# Fitting a minibinder to a nucleotide adenylyltransferase

How do you grip a surface where leucines, alanines and prolines lie beside a glutamate and a histidine? Nonpolar groups call for close packing, while polar ones need partners to replace the water they lose. That was the problem posed by this site on a probable nicotinate-nucleotide adenylyltransferase from Betaproteobacteria. Every structure and binding outcome I describe was computed, and none came from an assay.

The target sequence: MQKPQTAVQRLGVFGGAFDPPHLAHLALVEAAVAQLQLDHVHVLPTGHAWHKPRLLSDAAHRVAMTRLAFAHVPQVVVDEREILRTGPSYTVDTLHELQSEYPQAQLYLLLGDDQRRSLSSWHQIGEIERIAIICAAGRDMAVRAWNKESGPAPTHPPLSDTLQARIRTLDMPLMPHSATDIRVLAATEQALTGLVSPAVERYIHEHHLYRPH

The starting minibinder, of 72 residues: PKLYRVKIGDREIIFAVREDEYGVLFGKALESNISLRMYPAPEDSYLVIVTDEEGRKRPLLLKTGEVVPLIQ

Folding the sequences together gives this model.
């Protein structure tokens, strides 16, 4: 159920593969809604993995799981526009569309950990910064992973000091599990309890997602 | 409803908890207007969305011993 319509003043934007959506995604959205006083959050499953190393699960499954994951967050709108887009799909295009649709709203771009780490390489990052306030969880998880891992350098340029200082930090618990971890567990027939919501877990099992062959 | 003792900050609060059709646990405090929504999380923990008396929500990650069902 959508919030009763008034002029939308504070709009969250959260894109991702959601393959599957997980509890860290939920915690981020809940923290953002409360701390930024968002009227709506558009959650946008990506349509194509133009720059991803793997194929995504069918968009219909990812949309269904996303609706289940956020079923108890009335501010969430599951927005399928990126699935319907032809050609390359960039966050800046989605932000321009939403800015046009909600010209009085302040846009808040919500980032998960992987997205924060790659932010410096995003198409038109300067324009994104101009039209949206960028928000993420605190950097403890990313810094901890980097400090613990002595292996190869990150594949993305580090964030500039200016960009890093402009990212608004959301107060939320550290939740280190990723969609990649979940897909590996599912592929090896291990339990997903506690990584995704119970409804998403049931959906994954019922549709045999992430299983070998 | 089933009773749970949940540690929030330095306080232990008793909630009356029910499970909905999505498998999510909802709790209302017995002696205040605090409520919560709980999801099982790894290592016997819970993601708990606490709604305070002013209606403000915050996510917490609570460990074994901080969320305790009463009367089995």
């Amino acid at each position: 159920m959508q919030k009763p319509q008034t002029a939308v003043q504070r709009l969250g934007v959260f894109g991702g593969a959601f393959d599957p959506p997980h509890l860290a995604h939920l915690a981020l959205v809940e923290a953002a809604v409360a701390q930024l006083q968002l009227d709506h959050v558009h959650v946008l499953p990506t349509g194509h993995a133009w720059h991803k190393p793997r194929l995504l699960s069918d968009a219909a499954h990812r949309v269904a799981m996303t609706r289940l994951a956020f079923a108890h967050v009335p501010q969430v709108v599951v927005d399928e526009r990126e699935i319907l887009r032809t050609g390359p799909s960039y966050t800046v295009d989605t932000l321009h569309e939403l800015q046009s649709e909600y010209p009085q709203a302040q846009l808040y771009l919500l980032l998960g950990d992987d997205q924060r780490r790659s932010l410096s390489s995003w198409h038109q990052i300067g324009e994104i910064e101009r039209i949206a306030i960028i928000c993420a969880a605190g950097r403890d998880m990313a810094v901890r992973a980097w400090n613990k891992e002595s292996g190869p350098a990150p594949t993305h340029p580090p964030l500039s000091d200016t960009l890093q200082a402009r990212i608004r930090t959301l107060d939320m618990p550290l939740m280190p599990h990723s969609a990649t971890d979940i897909r590996v567990l599912a592929a090896t027939e291990q339990a997903l309890t506690g990584l995704v919501s119970p409804a998403v877990e049931r959906y994954i099992h019922e549709h045999h997602l992430y299983r070998p062959h | 409803p089933k009773l749970y003792r949940v540690k929030i900050g330095d306080r232990e609060i008793i909630f009356a908890v029910r499970e909905d059709e999505y498998g999510v646990l909802f709790g209302k405090a017995l002696e205040s207007n605090i409520s919560l929504r709980m999801y099982p999380a790894p290592e016997d923990s819970y993601l708990v969305i606490v709604t305070d008396e002013e209606g403000r929500k915050r996510p917490l990650l609570l460990k074994t011993g901080e969320v305790v069902p009463l009367i089995q």

The binder laid its strands against the target's helices and loops. Each mutant was made from the best design so far, which I'll call the template.

## The central strands and the target's helices

We began with G23I+F26H+P40S. Binder Phe26 rested on target His72, Gly23 grazed target Pro198, and Pro40 skimmed target Leu23, Thr193, Gly194 and Pro198. With these edits in place, predicted binding was far weaker than the template's. No reliable pose emerged. Replacing glycine and proline may have disturbed the backbone, but no edit was tested alone.

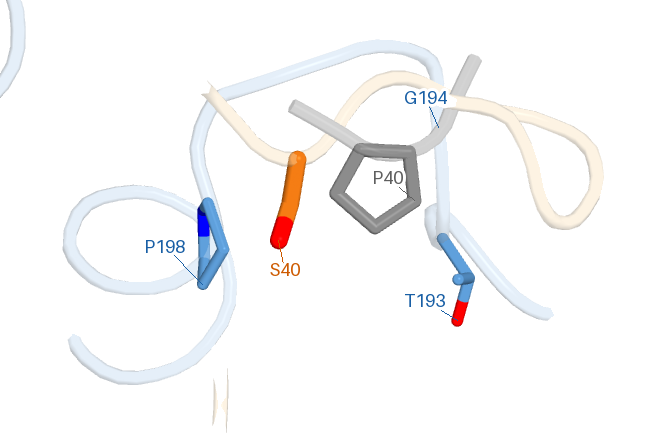
P40S laid onto the template's pose, with the old side chain gray, the new one orange, and target Thr193, Gly194 and Pro198 blue. These views use one predicted model apiece and draw its polar contacts as dashes; the discussion ignores those that don't recur across predictions.

I49L changed a residue of the binder's fifth strand that lay against target Glu30. For this mutant, computed affinity fell sharply, and the binder could not be placed with confidence. Since leucine and isoleucine are isomers, the position of the branch probably mattered.

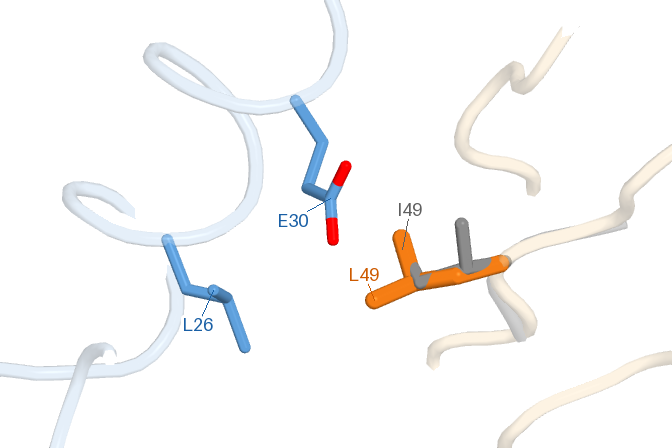
I49L beside target Leu26 and Glu30.

K57I replaced a lysine on the binder's sixth strand that brushed target Glu30 and Ala34. Following this edit, modelled binding was greatly reduced. Isoleucine brushed the same two residues, so the contacts did not explain the loss.

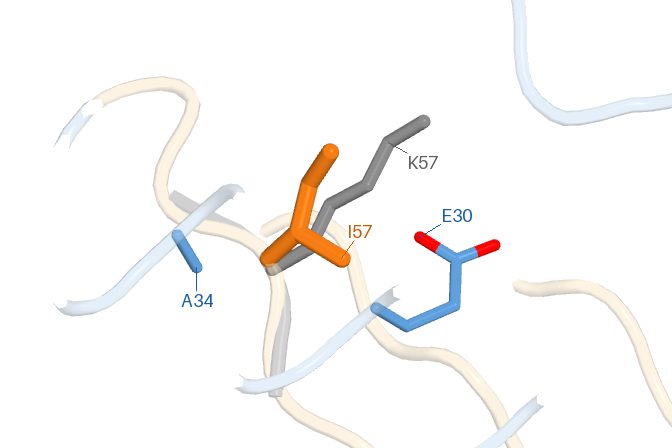
K57I with target Glu30 and Ala34.

In F26Y+L47M+L60F, the original Phe26 touched target His72, Leu47 sat on target Leu23 and Ala27, and Leu60 just reached target Pro173. Were these edits adopted, the prediction ran, the target would be held far more weakly. There was no dependable pose. Longer or bulkier side chains may have crowded the fit.

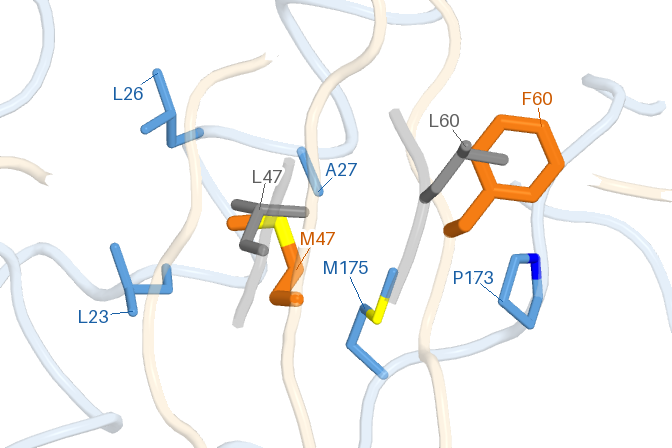
L47M+L60F with target Leu23, Leu26, Ala27, Pro173 and Met175.

Next came E43N+K57I+P59V. Binder Glu43, in a loop, had no lasting target contact, Lys57 brushed target Glu30 and Ala34, and Pro59 lay on target Ala27, Ala31 and Pro173. Due to these edits, the predicted interaction was reinforced, and this mutant became the template.

Ile57 now settled onto target Ala34, while Val59 kept the proline's partners and added target Glu30. Binder Pro42 lost its packing against target Gly194. Valine generally suits a strand better than proline, and may have helped seat Ile57. K57I had fared badly alone, so its companions evidently mattered, although their contributions could not be separated.

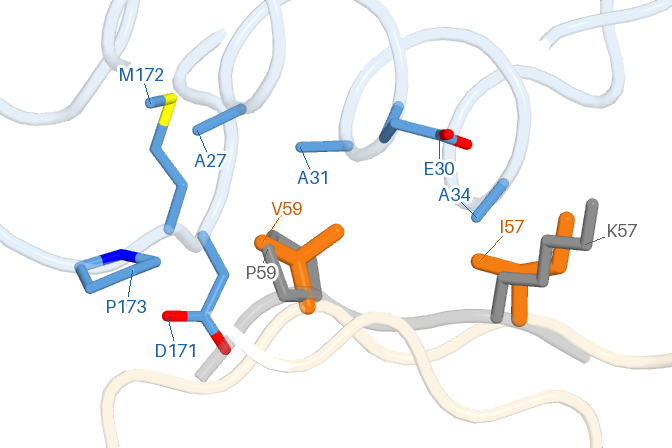
K57I+P59V facing target Ala27, Glu30, Ala31, Ala34 and Pro173.

## The polar contacts and their surroundings

D20L+I49R+I57L altered the binder aspartate that hydrogen-bonded to target His72, and the isoleucines resting on target Glu30 and Ala34. With these edits in place, expected binding was far weaker than for the new template, and no trustworthy pose appeared. Arginine beside glutamate might sound attractive, but it could have been too long here, and leucine could not supply the aspartate's hydrogen bond.

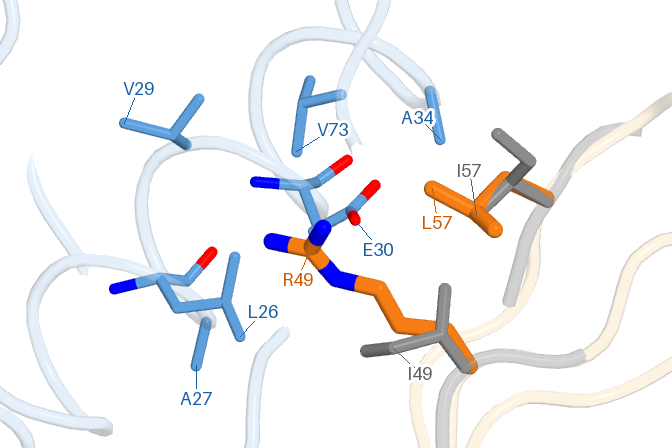
I49R+I57L laid onto the template's pose, near target Leu26, Ala27, Glu30 and Ala34.

V67E put a charge on the binder's seventh strand, where valine had no regular target partner. For this mutant, predicted affinity fell. Glu67 found no partner either, although binder Arg37 gained a hydrogen bond to the backbone of target His72 and Pro42 regained target Gly194. Those gains did not explain the decline. Perhaps glutamate supported the strand less well.

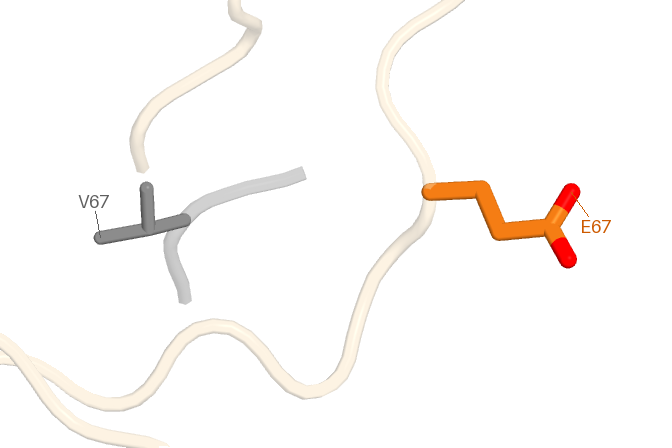
V67E, with the template laid onto the mutant's pose and no target residue close enough to draw.

Now consider G23Y+R37L+P42T. Binder Gly23 skimmed target Pro198 and Arg202, and Pro42 met target His177. Arg37 formed a salt bridge with target Glu30 while leaning on His72. Following these edits, computed binding was greatly reduced, leaving no credible pose. Losing the salt bridge was one plausible cause, and putting a large ring in place of glycine was another.

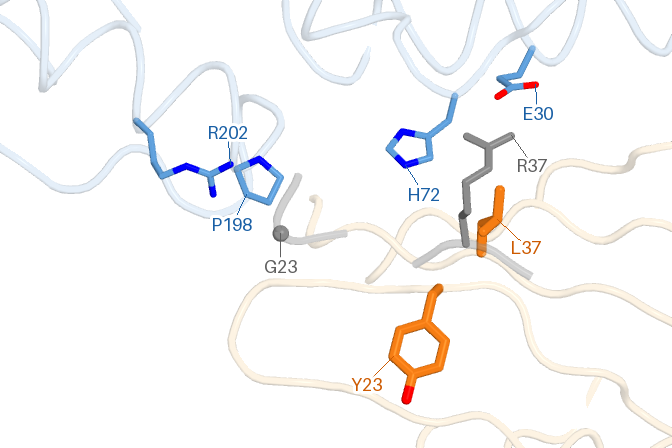
G23Y+R37L laid onto the template's pose, with target Glu30, His72, Pro198 and Arg202.

## The patch around target Leu23

Y39W+A41H+L47D spanned the binder's fourth and fifth strands. Tyr39 lay against target Leu23, Leu26 and Ser197, Ala41 grazed target Gly194, and Leu47 covered target Leu23 and Ala27. Were this set adopted, the target would be expected to be held far more weakly. The binder's placement was uncertain. Burying aspartate against nonpolar groups was probably costly, though either new ring could also have interfered.

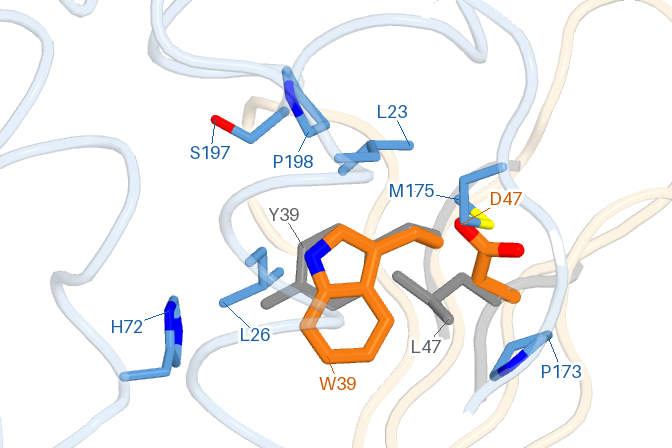
Y39W+L47D laid onto the template's pose, with target residues including Leu23, Leu26 and Ser197.

## The rim at target His72 and the strand nearby

F26I changed the binder's third strand, where Phe26 had no persistent target contact in this template. Due to this edit, the modelled interaction was reinforced, and the mutant became the template. Ile26 touched target His72 only lightly, which hardly explained the gain. A smaller, beta-branched side chain may have suited the strand or left its neighbours more room.

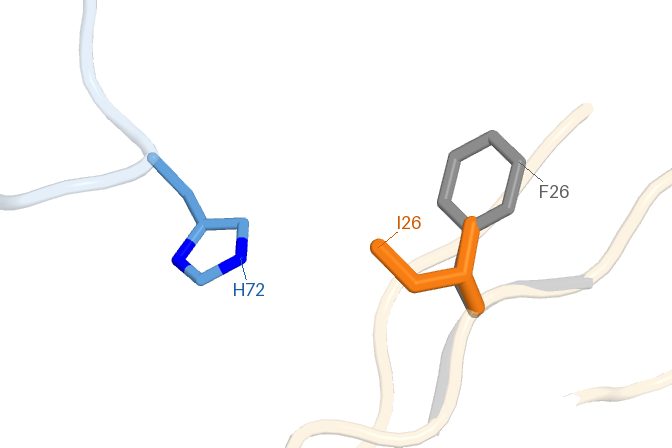
F26I beside target His72.

I14V shortened a side chain on the binder's second strand that had no sustained contact with the target. With it in place, predicted binding was about the same, and the template stayed. Valine likewise stood clear, so the missing carbon apparently mattered little.

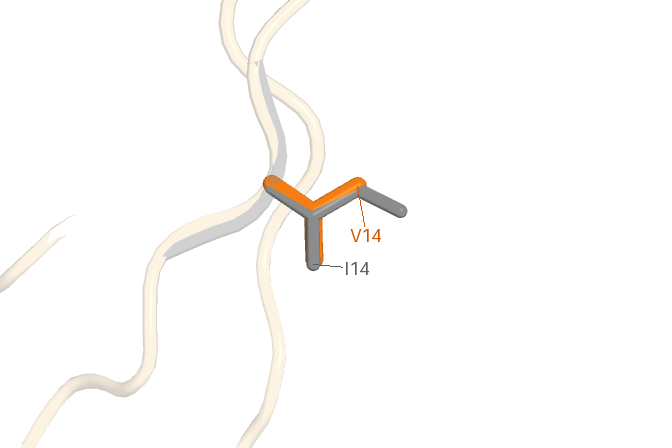
I14V, with no target residue near enough to draw.

R11K, on the same strand, replaced an arginine that also lacked a target partner. For this mutant, computed affinity stayed level, and the edit was not kept. Lysine preserved the charge and made no lasting contact, which probably accounted for the tie.

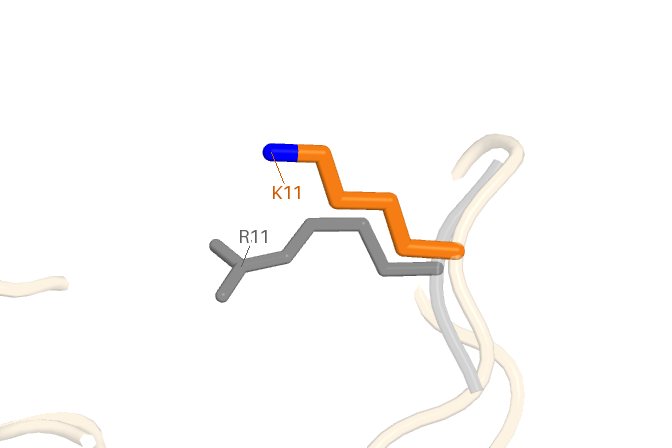
R11K, with no target residue in drawing range.

## Around target Glu30 and out to the binder's tail

In E21D+R37M+I57Y, binder Glu21 had made a backbone hydrogen bond with target Arg202, Arg37 had engaged target Glu30 and His72, and Ile57 had rested on target Ala34. Following these edits, predicted binding was greatly reduced.

Asp21 kept the hydrogen bond. Met37 still lay on target His72, but the salt bridge was gone, and Tyr57 merely skimmed target Glu30, Ala34, Pro74 and Gln75. The lost charge pair and looser packing were both likely contributors.

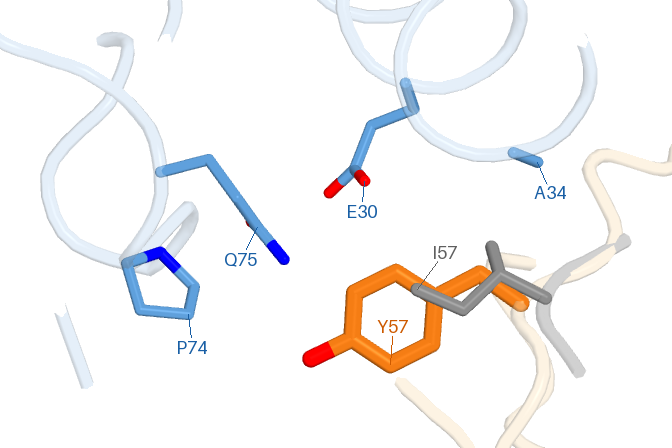
I57Y with target Glu30, Ala34, Pro74 and Gln75.

L70Q changed a loop residue near the binder's end that had no regular target contact. Were it adopted, the target would be held about equally tightly, by prediction, so the template stood. Glutamine also stayed off the interface, presumably making its polarity harmless.

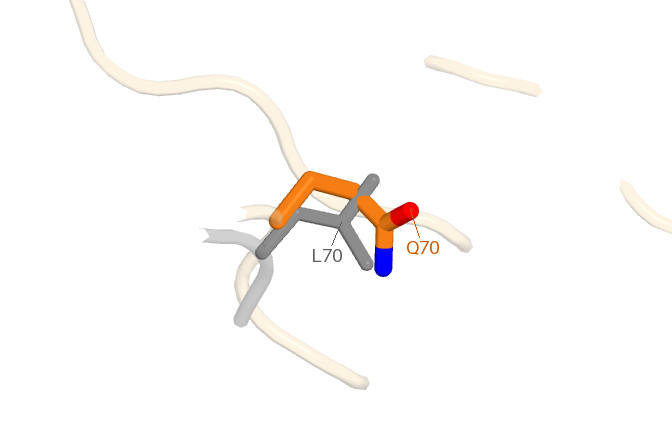
L70Q, with no target residue close enough to show.

R37N+A41L+I49L replaced the binder arginine that engaged target Glu30 and His72, the alanine grazing target Gly194, and the isoleucine against target Glu30. Due to these edits, the computed interaction was severely undermined. No convincing pose remained. Asparagine could not form the salt bridge, but I49L had been damaging alone, so I could not single out R37N.

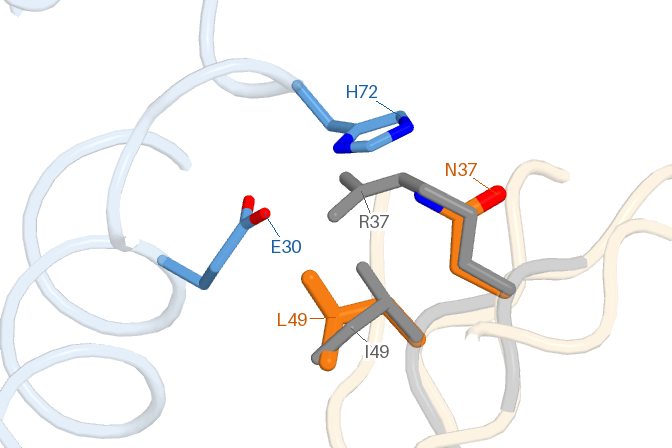
R37N+I49L laid onto the template's pose, with target Glu30 and His72.

## Packing against target His72 and Leu26

V24L enlarged a residue on the binder's third strand that pressed against target His72. With it in place, predicted binding was far weaker than the template's. Leucine still met that histidine, so the contacts offered no explanation. Valine's compact shape or its preference for strands may have mattered.

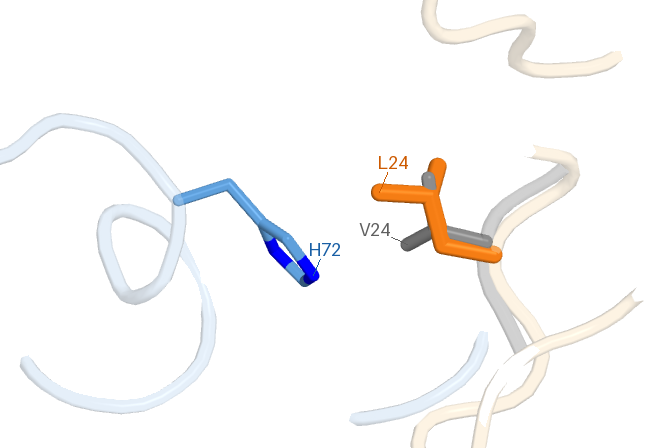
V24L beside target His72.

I26V+Y39F+I57V trimmed three binder side chains. Ile26 had brushed target His72, Tyr39 had covered target Leu23, Leu26 and Ser197, and Ile57 had met target Ala34. For this mutant, modelled affinity stayed about level, and the template was retained.

Val26 had no lasting contact, Phe39 kept both leucines but traded target Ser197 for Pro198, and Val57 kept Ala34. Binder Ile49 also picked up target Leu26. The tyrosine hydroxyl seemed dispensable, although opposing effects could have cancelled.

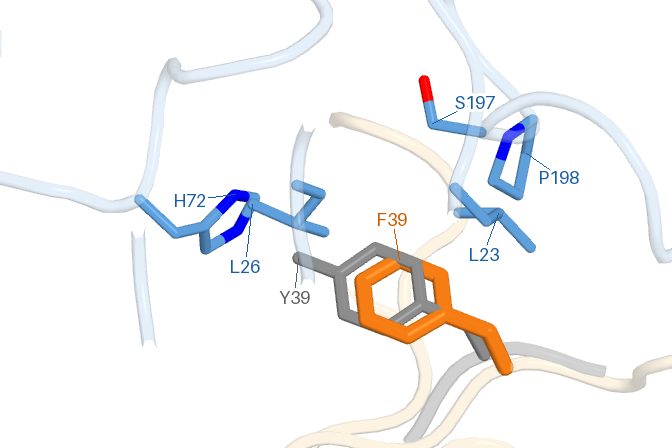
Y39F with target Leu23, Leu26, His72, Ser197 and Pro198.

## The whole interface

The best design carried F26I+E43N+K57I+P59V. It was predicted to bind far better than the starting design, with a confidently modelled interface.

Its sequence: PKLYRVKIGDREIIFAVREDEYGVLIGKALESNISLRMYPAPNDSYLVIVTDEEGRIRVLLLKTGEVVPLIQ

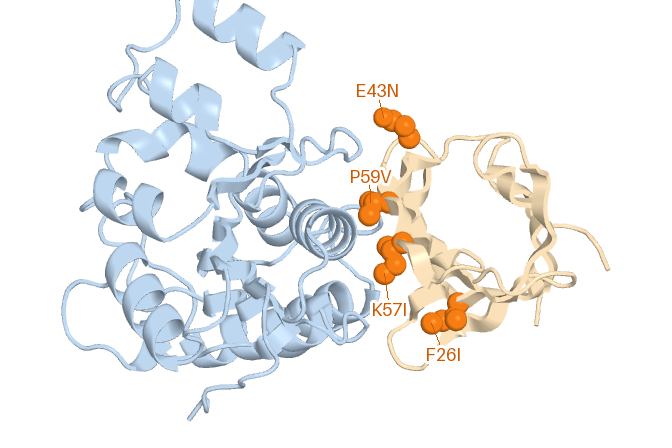
The final complex, with the target pale blue, the binder pale orange, and side chains differing from the start as orange spheres.

So what did this target want? The predictions favored polar partners for its polar groups: binder Arg37 paired with target Glu30, and binder Asp20 hydrogen-bonded to target His72. Both were edited only in combinations, so their individual importance remained an inference. In the binder's loop, Glu21 made a backbone hydrogen bond with target Arg202, while Tyr22, never edited, lay across target Leu68, Ala71, His72 and Ala199.

Around those contacts, the predictions favored closely fitted nonpolar side chains. That meant a six-membered aromatic ring at binder position 39 and leucine at 47 over target Leu23, with beta-branched residues at 24, 26, 49 and 59. Isoleucine or valine served at 57, though only in designs also carrying Asn43 and Val59. Binder Pro42 and Leu61 completed the edge, against target His177 and Pro173 respectively.

The changes to avoid, by these predictions, were leucine at binder position 24 or 49, glutamate at 67, and K57I alone. Less certainly, they included removing the salt bridge, burying a charge at 47, and adding bulk along the contact face.